Interviewer: The target is a DUF427 domain-containing protein from Aurantimonadaceae: MSDERTAQIRERITIEPAPRTVTATFEGATLARSGKALLLKERGHDPVFYLPKEDVEMALMTPTDRHTTCPWKGEARYWSIRDGEKTADNAVWAYDTPHDGVGEIAGHVAFDRRFVEVAETD

The starting nanobody, numbered sequentially along its chain, is: QVQLVETGGGLVQAGGSLRLSCAASGNISIIDTMGWFRQAPGKQRELVAAIDIFGDILYADSVKGRFTISRDNTKGSVYLQMNSLKPEDTAVYYCAAEDKRRPPSAFDYWGRGTQVTVSS

Folding the sequences together gives this model.
Amino acid sequence: MSDERTAQIRERITIEPAPRTVTATFEGATLARSGKALLLKERGHDPVFYLPKEDVEMALMTPTDRHTTCPWKGEARYWSIRDGEKTADNAVWAYDTPHDGVGEIAGHVAFDRRFVEVAETD
Amino acid sequence: QVQLVETGGGLVQAGGSLRLSCAASGNISIIDTMGWFRQAPGKQRELVAAIDIFGDILYADSVKGRFTISRDNTKGSVYLQMNSLKPEDTAVYYCAAEDKRRPPSAFDYWGRGTQVTVSS
Repeated sequence: MSDERTAQIRERITIEPAPRTVTATFEGATLARSGKALLLKERGHDPVFYLPKEDVEMALMTPTDRHTTCPWKGEARYWSIRDGEKTADNAVWAYDTPHDGVGEIAGHVAFDRRFVEVAETD
Repeated sequence: QVQLVETGGGLVQAGGSLRLSCAASGNISIIDTMGWFRQAPGKQRELVAAIDIFGDILYADSVKGRFTISRDNTKGSVYLQMNSLKPEDTAVYYCAAEDKRRPPSAFDYWGRGTQVTVSS
């Protein structure tokens, strides 16, 4: 990734520490609680919280074969959530090798808010 | 539903030029970034260039200065002007489009591809 591409990505995307603790909940079950979440803002898109994997109940998640490409962030990989009989397919993603312009989100996951409640708490 | 159709591929001598076009049809209002990818035999598919609805552009290092991406938001079309072509540019070129409604936004729509062959 060239320095010019990094600058172009950073003109479109900003990443900052979330100001408050962030929780992720799936049908009453806490998936994550983190004071170290990142807030990613991308031009033309709703903001997304990225939570460190160490703060996430990854045991409730099963890797899937879904794999998508974002020209700005890189290659995404996915998990499904399984909590007993409750499931949400491909509801968690990560950029494990993000482009240098968004390198901060390495080691973090984000949640599909159609299935997962993601909220700030004090 | 969005459909993408590429045109403009073909055979060209090294040093020559080609212009690829990609027309989007269907519900084009949901498209944000459009782009071009290519895949040569035995190689992985790679990004060539991308342009979003705001005009922000990315190029692969291998094509900078030789290729130009452009977009006609009125037509829902994206173009790739390829100059100073080299045999190494030989590949199937694919148009792709992001669906801005899906989290995360990603290239969900792909054309069938158009062959570009650069002879020495």

Designer: All structures and binding outcomes here are computed predictions, not laboratory measurements.

Interviewer: The first trial is P104E, in the binder's CDR3. What happens?

Designer: Predicted affinity is about the same, so the starting design remains the baseline. Pro104 rests against the target's Tyr78 and Trp93. Glutamate keeps that packing and adds a salt bridge to target Arg66 and hydrogen bonds to Tyr78 and Tyr95. The cost of taking a charged group out of water may offset these gains.

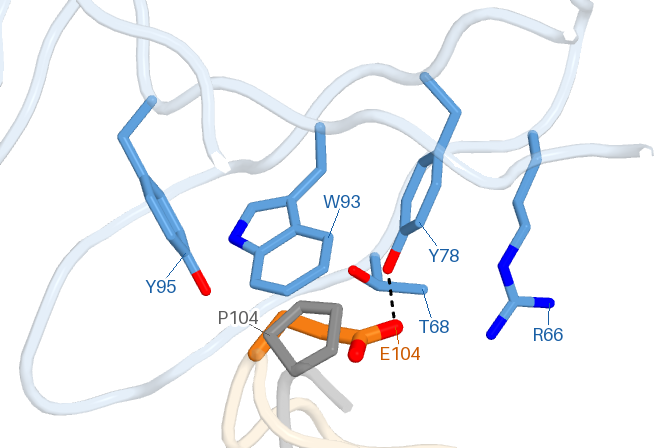
P104E beside target Arg66, Tyr78, Trp93 and Tyr95, with the old side chain gray, the new one orange and target residues blue. Throughout, dashed lines are the polar contacts of just the one model drawn; the description keeps to bonds found in a majority of the models.

Interviewer: What about D52E, in CDR2?

Designer: It lowers predicted affinity and is dropped. Asp52 lies against the target's Arg12 and Trp72 and forms a salt bridge with the arginine. Glutamate, one carbon longer, keeps only the packing on Arg12. The binder's nearby Phe54 also leaves target Arg43 and Gly44, which suggests that the extra length disturbs the loop's fit.

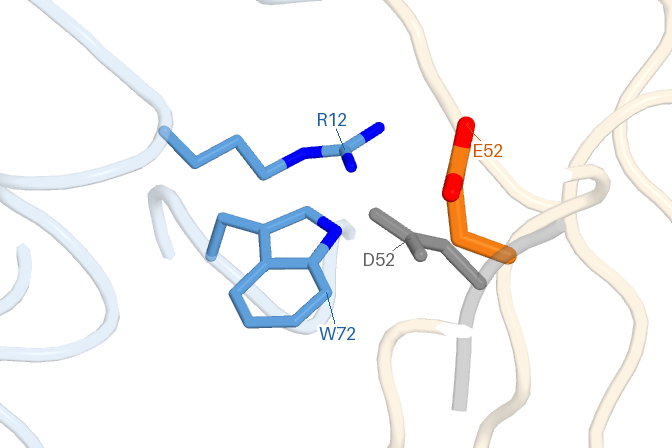
D52E with target Arg12 and Trp72.

Interviewer: How does Y59F, also in CDR2, fare?

Designer: Predicted affinity is essentially unchanged, and the baseline stands. Tyr59 has no consistent contact with the target, and phenylalanine only grazes target Arg5. The missing hydroxyl seems to matter little at this edge of the interface.

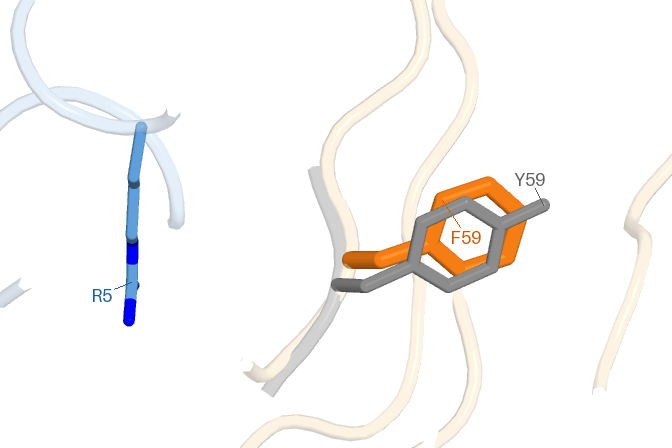
Y59F with target Arg5.

Interviewer: And D52F?

Designer: Predicted affinity is lower, so aspartate stays. Phenylalanine still lies against the target's Arg12 and Trp72 but cannot form the salt bridge. The binder's Phe54 also loses target Gly44, and its Phe107 loses packing against target Thr69. An aromatic ring appears to be a poor replacement for a compact acid here.

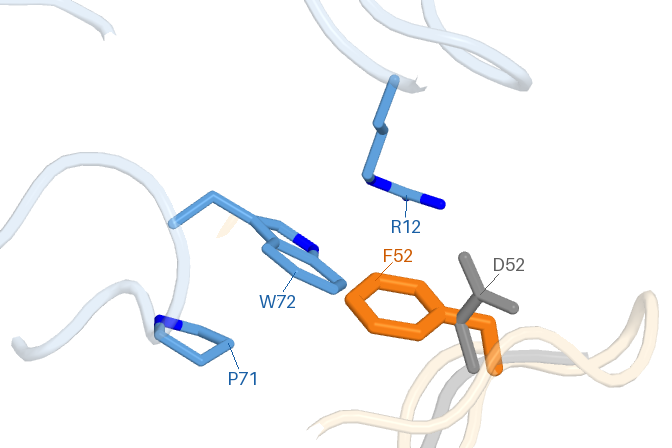
D52F with target Arg12, Pro71 and Trp72.

Interviewer: What does F54Y do in the same loop?

Designer: It leaves predicted affinity about level and is not kept. Both rings sit against the target's Arg43 and Gly44, and the added hydroxyl finds no hydrogen-bond partner on the target. The binder's Leu58 slips away from target Gln8, with no evident net cost.

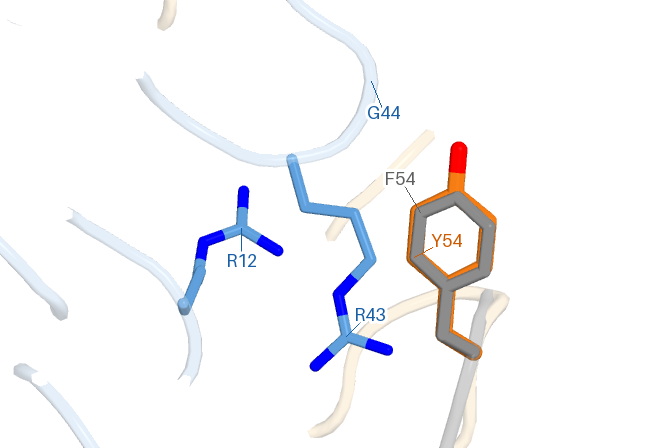
F54Y with target Arg12, Arg43 and Gly44.

Interviewer: Back in CDR3, what comes of P104L?

Designer: Lower predicted affinity, so proline stays. Leucine keeps the target's Trp93 but trades Tyr78 for Tyr95. The binder's neighboring Ser105 also shifts its hydrogen bonding from target His45 to Glu42 and Lys73. Proline and glutamate both reach Tyr78, so losing that ring is a plausible cause.

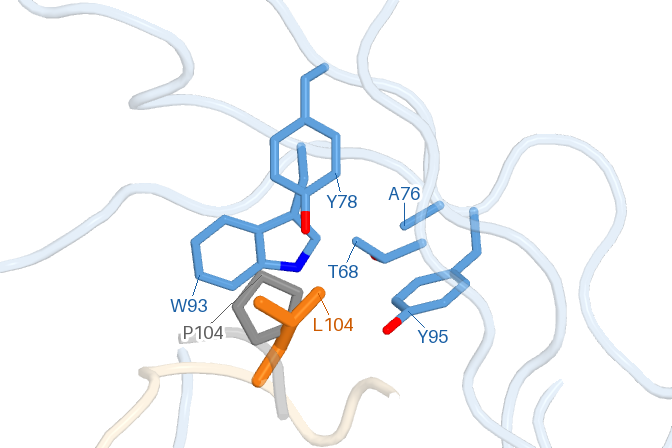
P104L with target Tyr78, Trp93 and Tyr95.

Interviewer: How about R102L, in the same loop?

Designer: Predicted affinity is higher, and this design becomes the baseline. Arg102 sits close to the target's Arg66, placing positive charges together. Leucine only brushes target Arg114, so the benefit probably comes from relieving repulsion more than from its own packing.

Other binder residues adjust too. Glu98 settles against target His45, Ser105 switches from His45 to target Glu42 and Lys73, and Asp108 loses its salt bridge to target Arg66. The same serine switch accompanies P104L, so it is no sure sign of improvement.

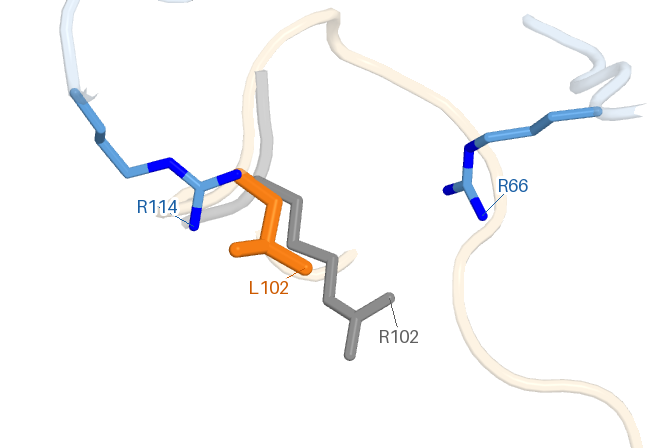
R102L with target Arg66 and Arg114.

Interviewer: On that baseline, what is the effect of D108V, further along CDR3?

Designer: Predicted affinity falls, and the substitution is discarded. Asp108 now makes only glancing contact with target Arg66, and valine has no lasting target contact. The larger changes are indirect: the binder's Glu98 loses its hydrogen bond and packing with target His45, while binder Asp32 and Ser105 bond to that histidine instead. Aspartate may help hold CDR3 in a favorable arrangement.

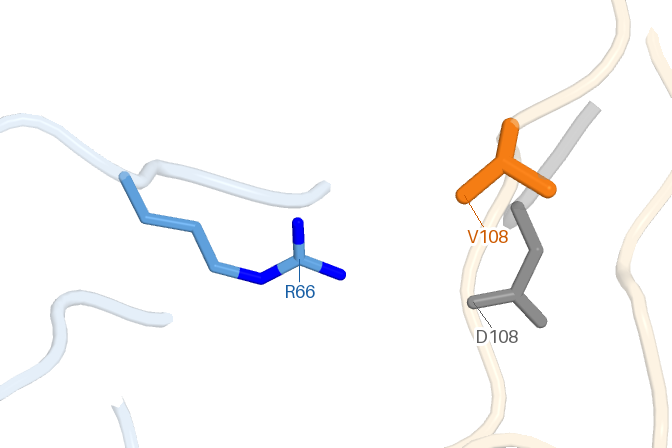
D108V with target Arg66.

Interviewer: And A106G, also in CDR3?

Designer: That gives lower predicted affinity, so alanine remains. Its methyl group rests on Thr68, in a target strand, whereas glycine just skims target Thr69 and Cys70. The binder's Glu98 also stops packing against target His45. Removing the methyl probably both leaves a gap and loosens the loop.

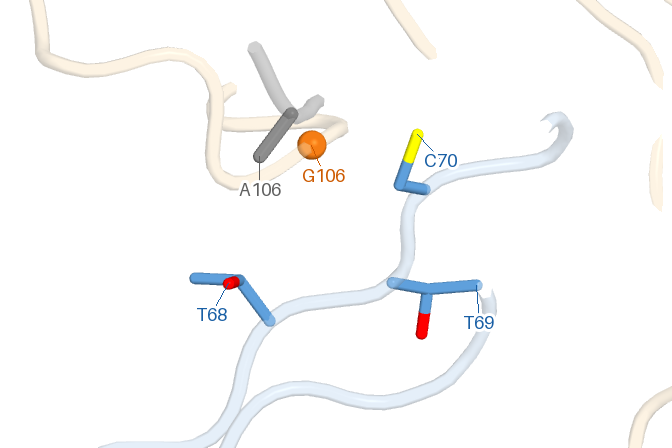
A106G with target Thr68, Thr69 and Cys70.

Interviewer: What happens with E98T, near the start of CDR3?

Designer: Predicted affinity is far lower, and the baseline is retained. Glu98 lies against the target's His45 and hydrogen-bonds to it. Threonine, shorter and uncharged, makes no stable target contact. The binder's Ser105 also loses its bonds to target Glu42 and Lys73, and binder Ile57 loses a backbone bond to target Gln8. The glutamate appears to be an anchor on which other contacts depend.

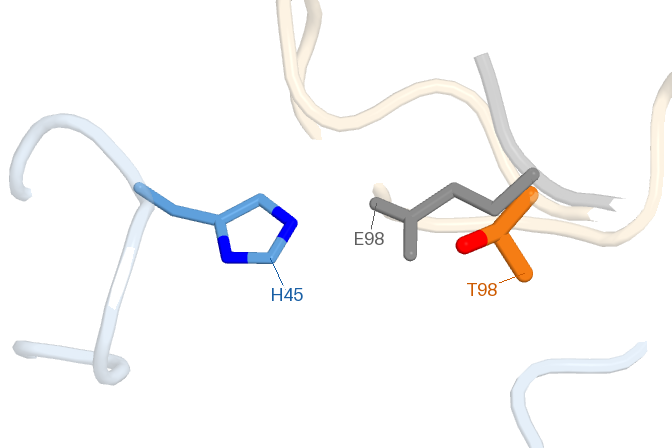
E98T with target His45.

Interviewer: How does D52E fare now that the binder carries Leu102?

Designer: This time predicted affinity is far lower, and aspartate again stays. Glutamate keeps the salt bridge to target Arg12 and the packing on Trp72, and even adds a salt bridge to Arg43. As before, however, the binder's Phe54 comes away from target Arg43 and Gly44. The contacts do not explain the size of the drop, but both replacements tried here are larger than aspartate and disturb Phe54, suggesting a tight limit on size.

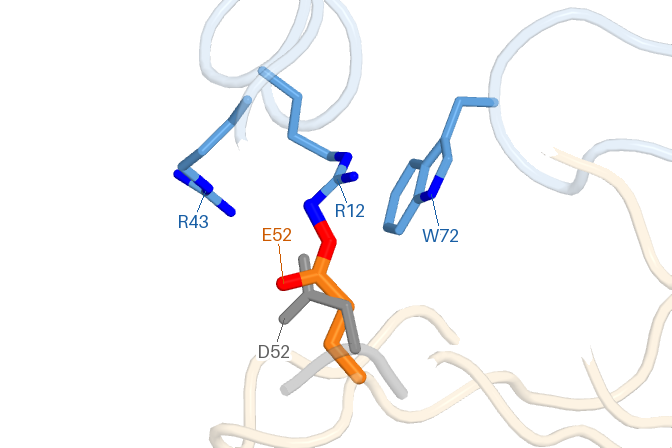
D52E with target Arg12, Arg43 and Trp72.

Interviewer: What about P104I, in CDR3?

Designer: Predicted affinity goes down, so it is not adopted. Like leucine, isoleucine lies against the target's Trp93 and Tyr95 and gives up Tyr78. New packing between binder Pro103 and target Asp112 does not compensate. Keeping Tyr78 seems to matter more than adding hydrophobic bulk.

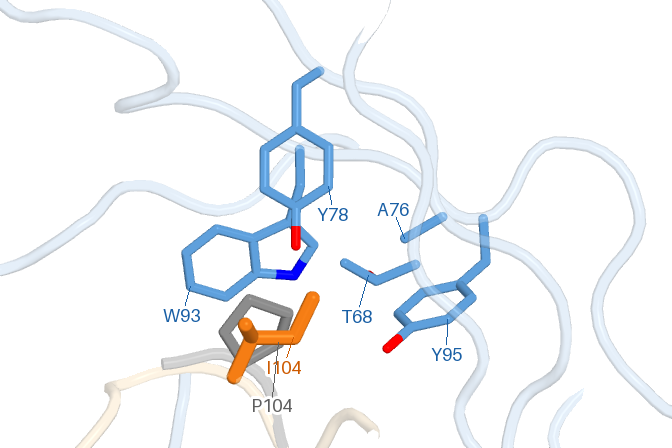
P104I with target Tyr78, Trp93 and Tyr95.

Interviewer: What does L58V do in CDR2?

Designer: There is no appreciable change in predicted affinity, and the baseline keeps leucine. Leu58 spans Arg5 and Gln8 on a target helix and Pro71 and Trp72 on a target loop. The shorter valine retains all but Gln8, so that contact appears dispensable.

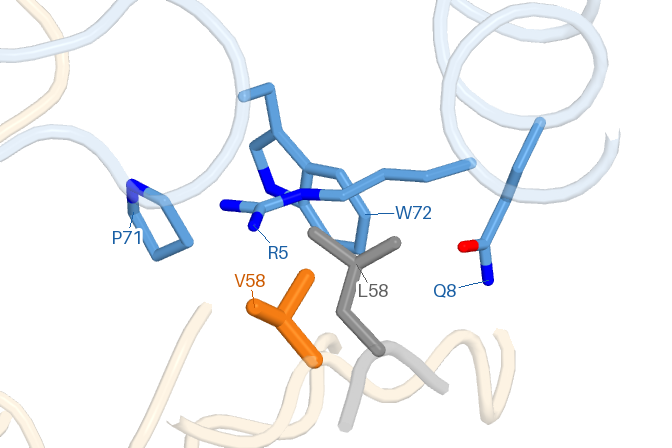
L58V with target Arg5, Gln8, Pro71 and Trp72.

Interviewer: And A50G, at the start of CDR2?

Designer: Predicted affinity is lower, and the substitution is set aside. Ala50 sits against the target's Pro71, and glycine loses that contact with nothing gained elsewhere. Even a methyl group seems valuable against the nonpolar proline ring.

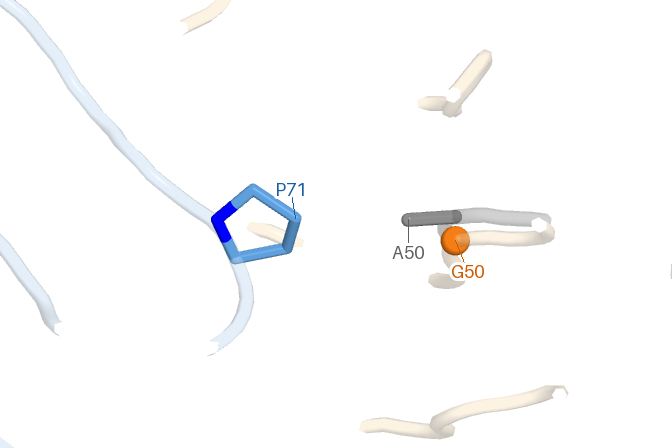
A50G with target Pro71.

Interviewer: Returning to CDR3, how does L102F turn out?

Designer: The result is lower predicted affinity, so leucine stays. Phenylalanine presses against target Arg114, which leucine only brushes. But the binder's Leu47 loses target Pro71, its Glu98 stops packing against target His45, and its Ser105 trades target Glu42 for His45. Being uncharged is apparently not enough here, and the larger ring may shift the binder away from better contacts.

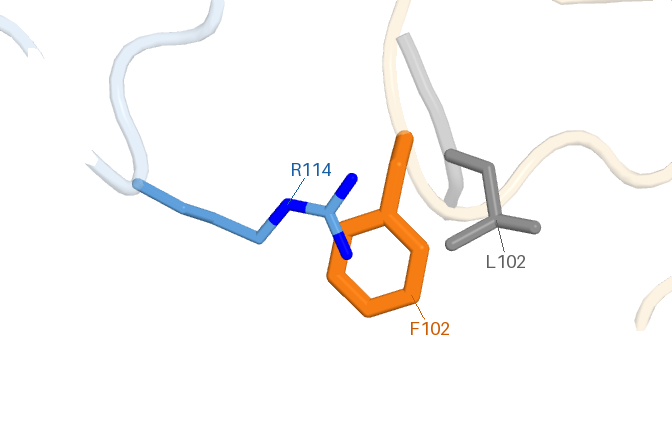
L102F with target Arg114.

Interviewer: What is the outcome of E98L, in the same loop?

Designer: Predicted affinity drops steeply, and glutamate remains. Leucine makes only faint contact with the target's His45 and Pro71, and its side chain cannot hydrogen-bond. Together with the threonine result, this suggests that the position needs both reach and a polar, probably acidic, tip. In both variants binder Asp108 regains its salt bridge to target Arg66, which does not make up the loss.

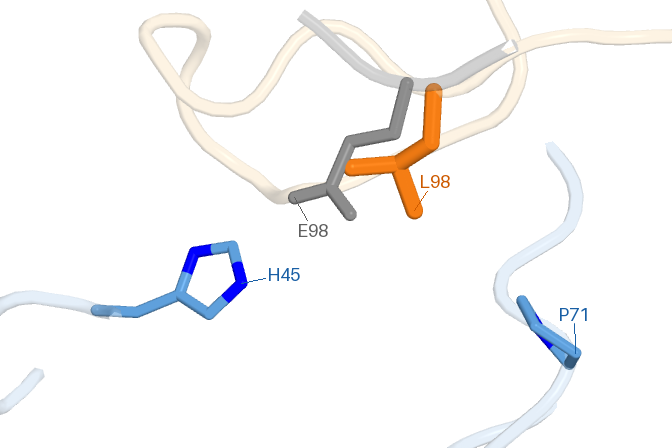
E98L with target His45 and Pro71.

Interviewer: How about D56L, in CDR2?

Designer: Predicted affinity rises, and this becomes the new baseline. Asp56 forms a salt bridge with target Arg43. Leucine gives that up and nestles against Gln8, Glu11 and Arg12 on the target helix, as well as Trp72. Those polar helix residues have carbon-rich stems, and covering them and the tryptophan probably outweighs the lost charge pair.

Elsewhere in the binder, Thr33 gains packing on target Trp72, Glu98 forms a salt bridge with target Arg12, and Ser105 adds a backbone hydrogen bond to target Lys73. A few contacts go, including the backbone bond from binder Ile57 to target Gln8.

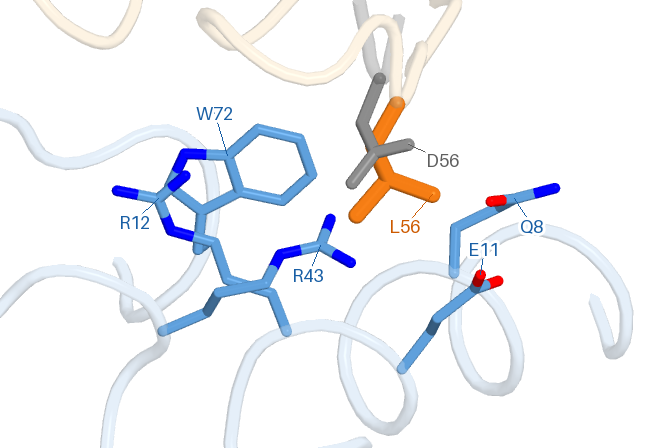
D56L with target Gln8, Glu11, Arg12, Arg43 and Trp72.

Interviewer: Which design is best overall?

Designer: The one carrying R102L and D56L. Its predicted affinity is far higher than the starting design's, and its interface is modelled with confidence. Its sequence is: QVQLVETGGGLVQAGGSLRLSCAASGNISIIDTMGWFRQAPGKQRELVAAIDIFGLILYADSVKGRFTISRDNTKGSVYLQMNSLKPEDTAVYYCAAEDKRLPPSAFDYWGRGTQVTVSS

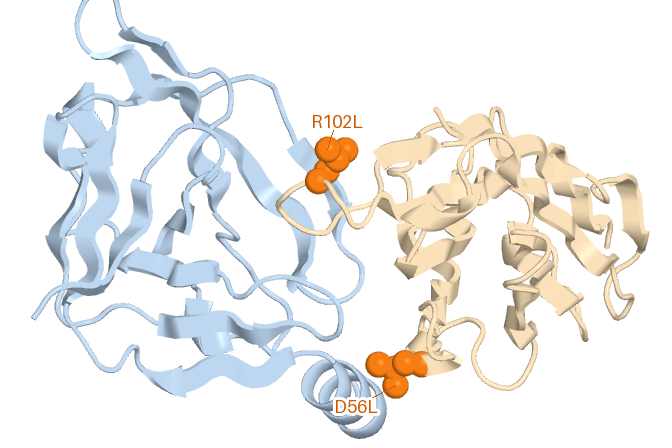
The final complex, with the target pale blue, the binder pale orange and the side chains that differ from the start as orange spheres.

Interviewer: So what does this target want from a binder?

Designer: The predictions favor close nonpolar packing around the target's Pro71 and Trp72 and the nearby helix. The binder supplies this with Ala50, Leu56 and either leucine or valine at 58, supported by Thr33, Leu47 and Phe107. Phe107 also forms a backbone hydrogen bond with target Thr69, though these supporting residues are not varied in any trial.

They also favor acids of particular lengths. The binder's short Asp52 pairs with target Arg12 and Arg43, while its longer Glu98 reaches target His45 and Arg12. Among the other binder positions, 54 accepts phenylalanine or tyrosine against target Arg43, and 104 suits proline or glutamate against target Tyr78 and Trp93. Position 102 does best with a moderately sized, uncharged leucine, and Asp108 is worth keeping despite its slight direct contact.

The predictions argue against a positive charge near target Arg66 and, in the binder, against enlarging Asp52, replacing Glu98 with threonine or leucine, or trimming Ala50 or Ala106 to glycine. They also disfavor an aromatic ring at 102 and branched hydrophobic side chains at 104. Here an extra salt bridge does not by itself raise predicted affinity, and the fit of each side chain appears to matter more.